# Mutating a minibinder against a Roadblock/LAMTOR2 domain protein

The target is a Roadblock/LAMTOR2 domain-containing protein from Methanobacteriaceae.

Target sequence: MDKKEINIYLKQLVEGTQSNINGILIIQKNGQIINSVLPDQIDAQKISLFGTILVGSGERACDELNKGKLKQVMVGGDFGKIIFISNGDDEFLGALVPFETNYDDVLIELEIIAALINTLN

Starting binder sequence: SLKEAVAEFRRAALRWVADQKRLERLIRKAGSKKAERDKRESDKEFQKEAAKLIAKMSQAAREEEEERNN

Nothing here was measured in a laboratory: the structures and all effects on binding are computed predictions.

## A13→T + F46→V

Binder A13, in helix 1, rests against target I112, and binder F46, in helix 2, lies on target A115. What happens when both become β-branched residues, threonine and valine?

The result is a large predicted loss. The candidate cannot be placed reliably on the target, so there are no new contacts to read. β-branched side chains tend to suit helices poorly, and valine has less reach than phenylalanine, so either mutation could be responsible. The starting design remains the reference, the best design so far.

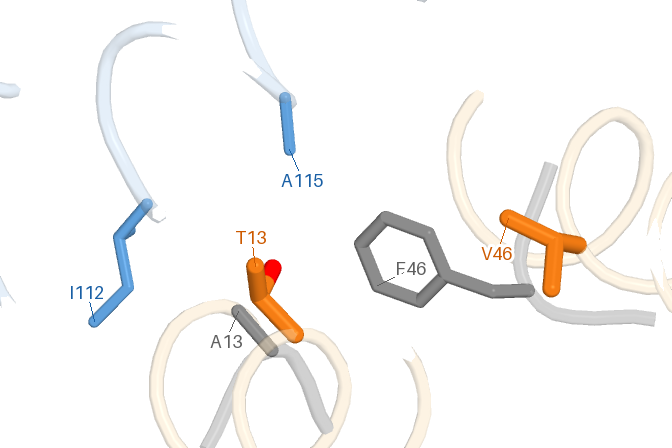
A13→T + F46→V near target I112 and A115, with old side chains in gray, new ones in orange and target residues in blue. Dashes in these pictures mark polar contacts in a single prediction; the text follows the consensus of the predictions, so the two can differ.

## F46→L

Can leucine, hydrophobic but not aromatic, stand in for binder F46 against target A115?

The predicted effect is negative, and phenylalanine stays. L46 gives up A115 and only grazes target T119. Elsewhere, binder A50 meets T119, binder V17 leaves target I108, and binder R28 moves away from the similarly charged target K71. A broad ring probably covers the small alanine better than leucine can.

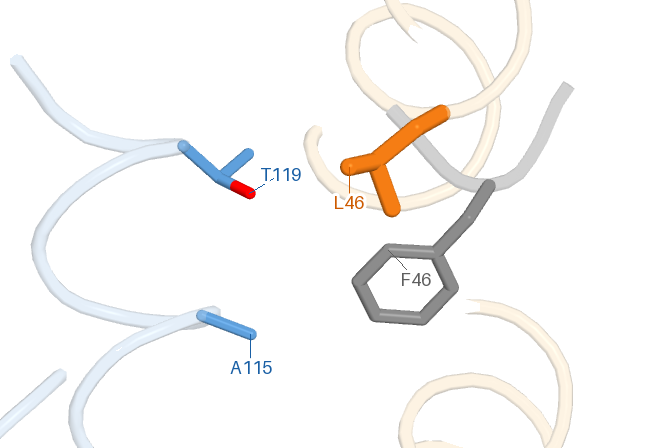
F46→L with target A115 and T119.

## L2→I + W16→R

Binder L2 touches target I8, while binder W16 leans on target A115. How does the design fare with an isomer at the first position and a charged side chain at the second?

It makes a predicted gain and becomes the reference. I2 now contacts target Q12, and R16 only brushes A115. Binder A50 settles against target T119, and binder R28 is no longer near target K71. Relief of that repulsion may help, but both shifts also accompanied F46→L, so the contacts do not fully explain the gain.

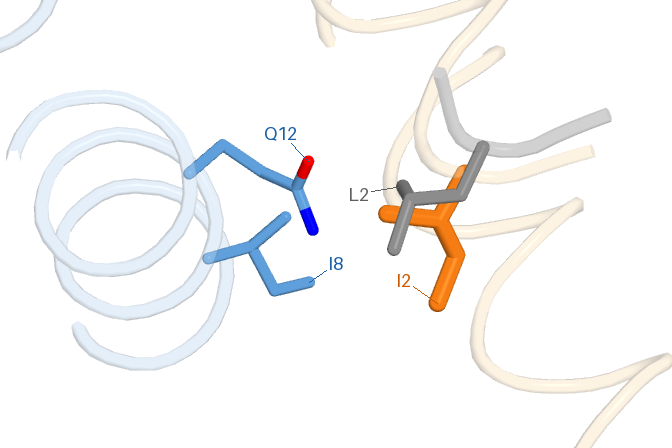
L2→I with target I8 and Q12.

## A50→L + A61→R

In helix 2, binder A50 sits against target T119, and binder A61 lightly touches target K4 and I8. What comes of lengthening them to leucine and arginine?

A large predicted loss follows, with no dependable binding arrangement, and both alanines stay. Leucine may crowd T119, or arginine may bring positive charge too near K4; this pair cannot separate the two possibilities.

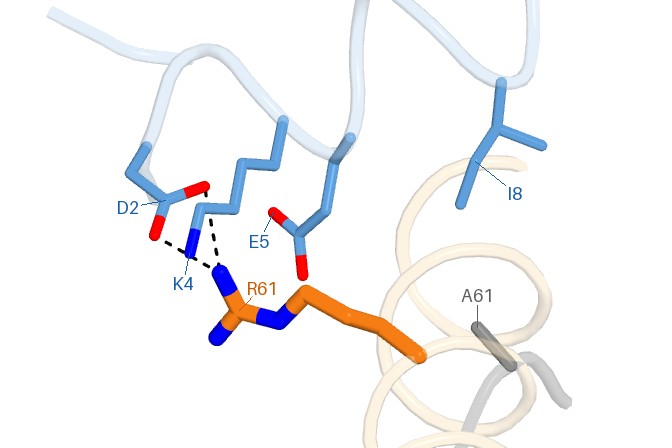
A61→R with target D2, K4, E5 and I8.

## R10→Y

Binder R10 forms a salt bridge with target E109. What does a neutral, aromatic tyrosine do in its place?

Its predicted effect is strongly negative, so arginine is retained. Y10 hydrogen-bonds to E109 and lies against target I112, but the charge pairing is gone. A hydrogen bond and extra nonpolar contact apparently do not make up for a positive charge facing this glutamate.

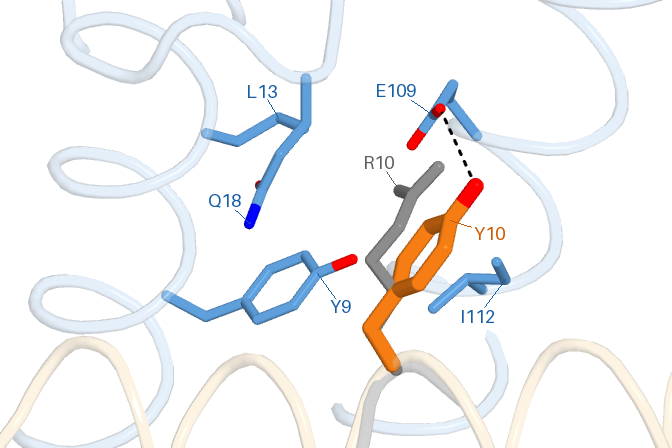
R10→Y with target residues including Y9, E109 and I112.

## F9→W + F46→N

Binder F9 nestles against target Y9 and L116, and binder F46 covers target A115. What if the first ring grows to tryptophan while the second gives way to a polar asparagine?

The candidate suffers a large predicted loss and is dropped, with no trustworthy placement on the target. Tryptophan might be too bulky for its site, and asparagine offers A115 little nonpolar surface, though neither effect is isolated here.

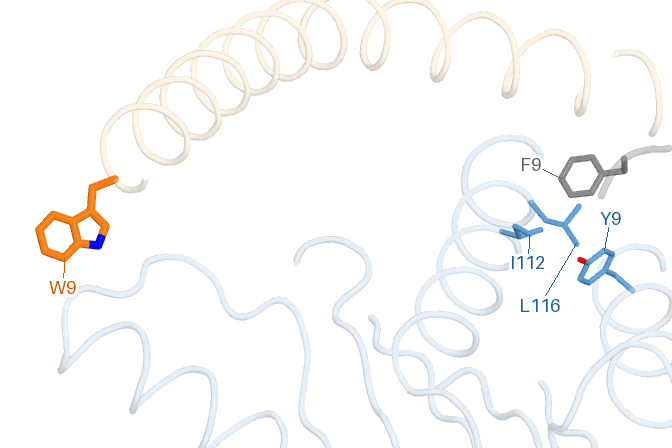
F9→W laid onto the reference pose, with target Y9, I112 and L116.

## L14→F + V17→W

Along helix 1, binder L14 contacts target I112, and binder V17 contacts target E111. Do two large aromatic residues change the prediction?

Predicted binding is about the same, and the reference is kept. F14 shifts to target I108, while W17 touches I108 and E111 and hydrogen-bonds to the latter. Binder K21 also comes near target K71, and repulsion between them may offset the added contact.

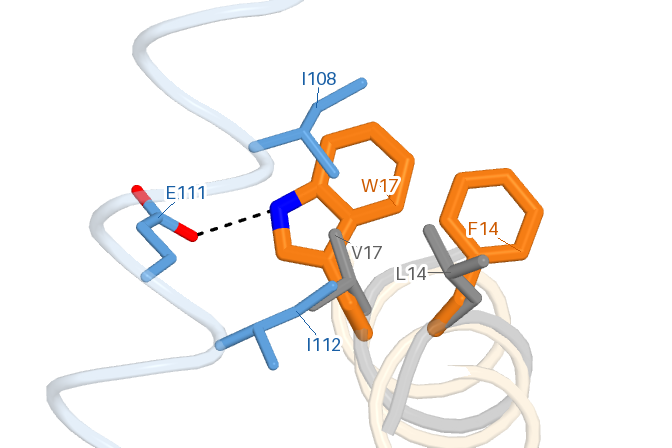
L14→F + V17→W with target I108, E111 and I112.

## A61→P

Binder A61, late in helix 2, makes only glancing contact with target K4 and I8. How does proline behave there?

It brings a large predicted loss and leaves the binding arrangement uncertain, so alanine remains. Proline lacks the backbone NH used in helical hydrogen bonds. It plausibly distorts the stretch carrying binder S58, which hydrogen-bonds to target E5.

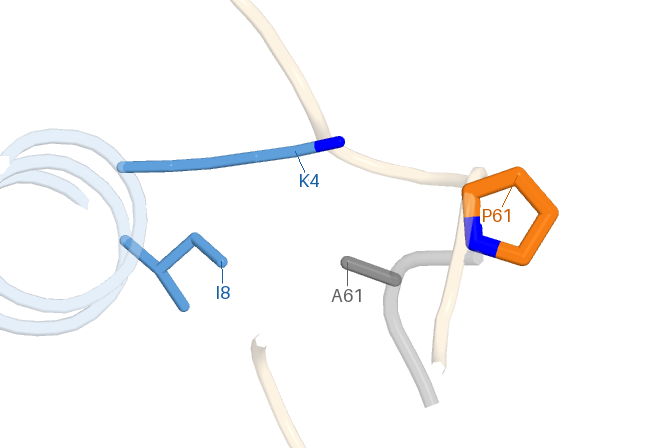
A61→P laid onto the reference pose, with target K4 and I8.

## A51→G

Binder A51 just reaches target T119. Does removing its methyl group matter?

The predicted effect is neutral, and the mutation is not carried forward. G51 keeps the same faint contact with T119, which suggests that the alanine methyl contributes little to the interface.

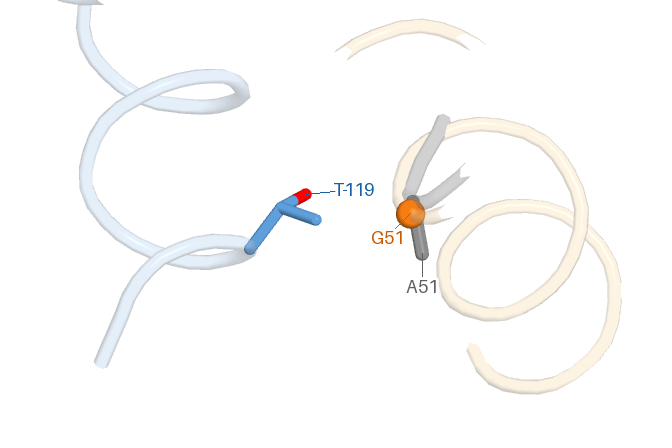
A51→G with target T119.

## R16→V + F46→Y

Binder R16 skims target A115, and binder F46 sits squarely against it. What follows from shortening the first to valine and adding a hydroxyl to the second?

The predicted effect is strongly negative, no reliable complex emerges, and the reference stands. The hydroxyl may be awkward to bury, or valine may weaken helix 1. With both changed at once, tyrosine cannot be judged alone.

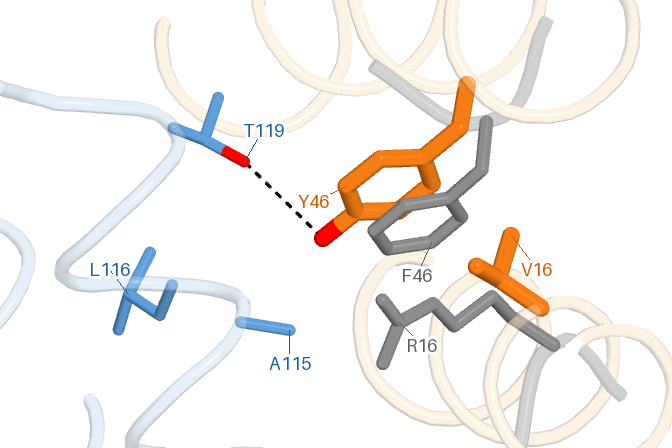
R16→V + F46→Y with target A115, L116 and T119.

## F9→H

Histidine offers a smaller, more polar ring than phenylalanine. How does it compare at binder position 9, against target Y9 and L116?

The swap gives a large predicted loss and is discarded. The candidate has no well-defined position on the target, but the likely reason is that this hydrophobic patch needs a nonpolar partner: burying histidine's nitrogens without hydrogen bonds is costly.

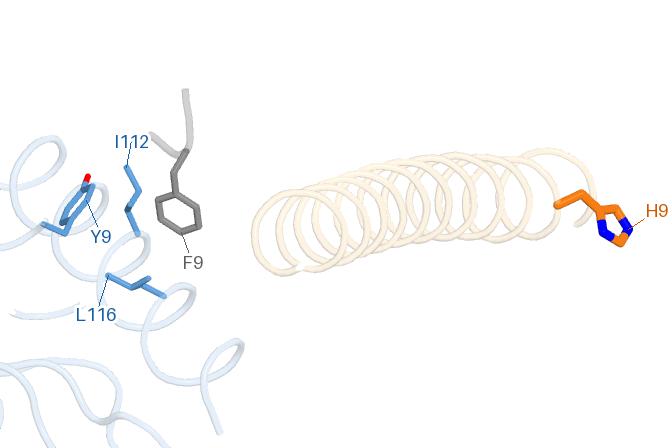
F9→H laid onto the reference pose, with target Y9, I112 and L116.

## K21→E + M57→Q

Binder K21 lightly touches target I108 and E111, as binder M57 does target I8 and L116. What is the effect of reversing the first residue's charge and making the second polar?

Together they produce a large predicted loss, without a credible bound structure, and neither is kept. Glutamate could repel E111, while glutamine could be a poor match for two hydrophobic neighbours.

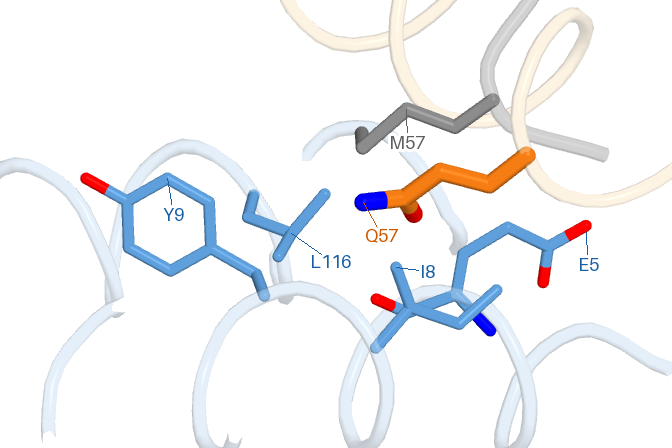
M57→Q laid onto the reference pose, with target E5, I8, Y9 and L116.

## A13→L + F46→L

Binder A13 faces target I112, and binder F46 faces target A115. What if both become leucine, one growing and the other shrinking?

The predicted loss is large, the placement is unresolved, and the reference holds. F46→L alone caused a milder loss in the starting design, which hints that leucine at position 13 adds crowding against I112. The backgrounds differ, however, so the comparison is imperfect.

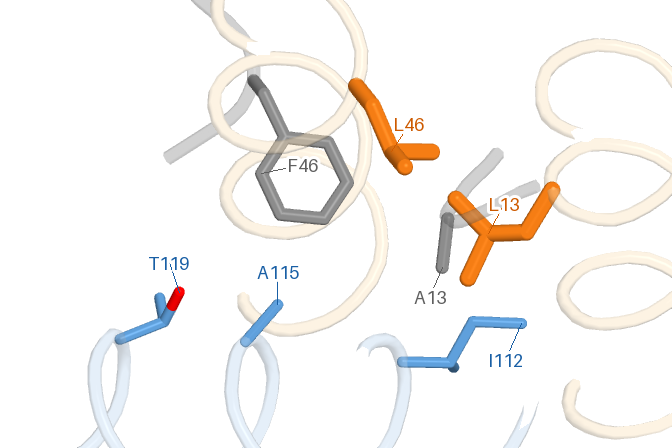
A13→L + F46→L with target I112, A115 and T119.

## K21→H

Binder K21 has only marginal contact with target I108 and E111 in the reference. What happens when a histidine ring replaces its long, flexible chain?

The predicted effect is positive, and this candidate is the new reference. H21 rests against E111 and hydrogen-bonds to it. The stiffer side chain may hold a donor beside the carboxylate more steadily than lysine does.

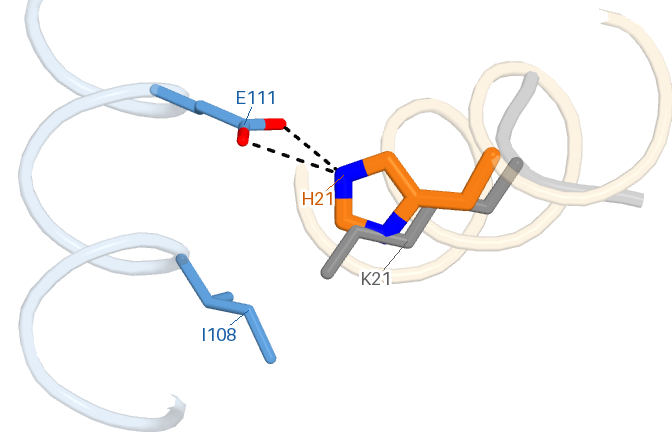
K21→H with target I108 and E111.

## M57→A

Binder M57 only brushes target I8 and L116. What does trimming it to alanine do?

It causes a large predicted loss, with no dependable fit to the target, so methionine stays. Such light contacts hardly explain the size of the effect. Methionine may fill space between the binder's helices and the target, supporting neighbouring side chains.

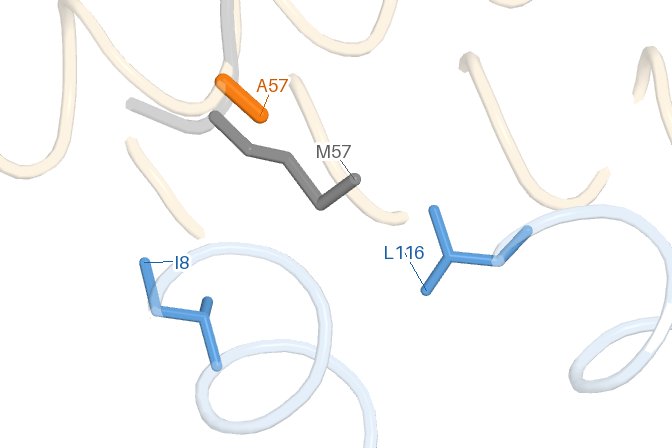
M57→A with target I8 and L116.

## F46→L + M57→I

Binder F46 lies on target A115, with binder M57 at the edge of target I8 and L116. How do leucine and isoleucine fare, given that both positions stay hydrophobic?

The predicted effect is strongly negative, and the candidate, which lacks a reliable bound position, is set aside. F46→L was already unfavorable alone. Isoleucine may add to the cost because its branched shape cannot bend as methionine does.

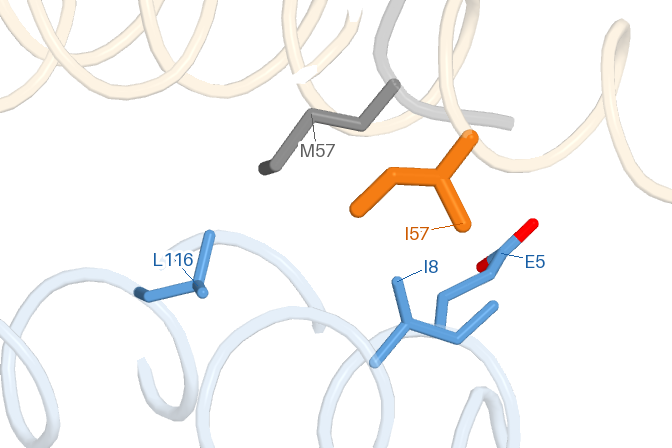
M57→I with target E5, I8 and L116.

## V17→I + A51→P

Binder V17 now contacts target I108 and E111, while binder A51 grazes target T119. What results from one more carbon at position 17 and a proline within helix 2?

The pair yields a predicted gain and is carried into the reference. I17 lies against target E111 and I112, and P51 makes fuller contact with T119. Binder F9 regains I112, although binder R62 approaches the like-charged target K4. Closer nonpolar packing probably outweighs that repulsion, but neither mutation can take the credit alone.

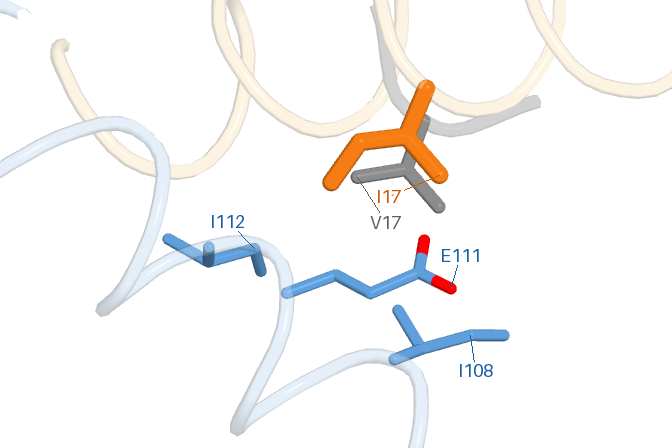
V17→I with target I108, E111 and I112.

## L14→K + E41→R

Binder L14 touches target I112, whereas binder E41, in helix 2, has no consistent target partner. Does making both positively charged alter the outcome?

Predicted binding is essentially unchanged, and the reference stays. K14 contacts target I108 and I112, R41 still has no steady partner, and binder R10 gains contact with target Y9. Lysine's hydrocarbon stem can apparently do the work of leucine here.

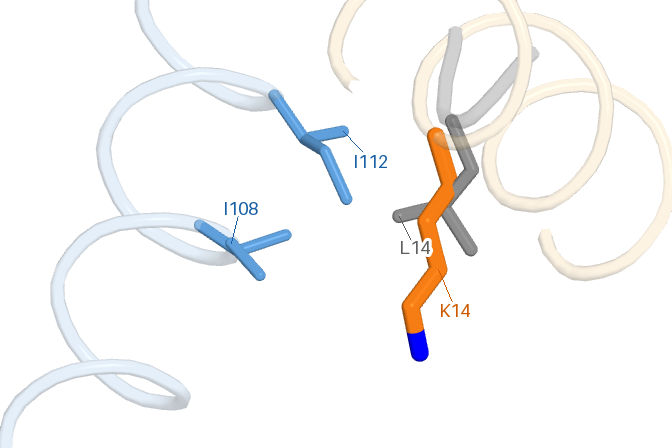
L14→K with target I108 and I112.

## L2→I + W16→R + V17→I + K21→H + A51→P

The best design overall carries these five mutations. It shows a large predicted gain over the start, and its interface is modelled with confidence.

Final binder sequence: SIKEAVAEFRRAALRRIADQHRLERLIRKAGSKKAERDKRESDKEFQKEAPKLIAKMSQAAREEEEERNN

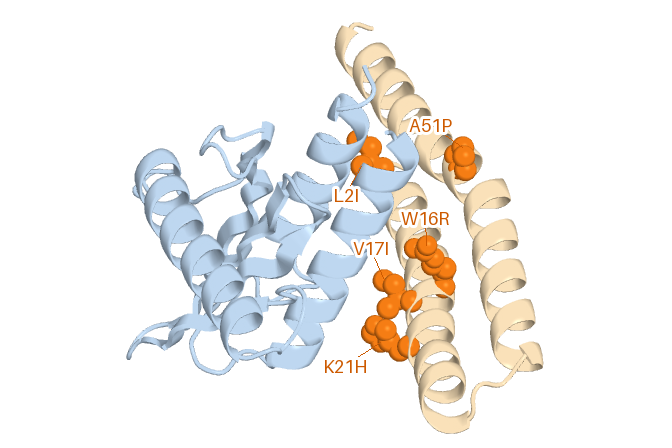
The whole final complex, with the target in pale blue, the binder in pale orange and side chains that differ from the start as orange spheres.

The predictions favor a binder that lays nonpolar side chains across the target's helices. In binder helix 1, that means phenylalanine at position 9 against target Y9, I112 and L116, and probably a small residue at 13 against I112. Binder I2 and V6 cover target Q12, and isoleucine at 17 spans target E111 and I112.

In helix 2, they favor phenylalanine at 46 over target A115 and methionine at 57 against target I8 and Y9. Binder P51 meets target T119, and binder I54, never varied, reaches target E5, L116, T119 and L120.

The target's glutamates have polar partners in the best design: binder R10 forms a salt bridge with E109, binder H21 hydrogen-bonds to E111, and binder S58, also never varied, hydrogen-bonds to E5. Binder position 14 appears tolerant of quite different side chains, provided they offer some hydrocarbon surface.

On the binder, the predictions argue against removing the charge at 10, putting a polar ring at 9, trimming 57 to alanine or placing proline at 61, even though proline is accommodated at 51. Every candidate that replaces F46 also shows a predicted loss, though only leucine is tried there alone.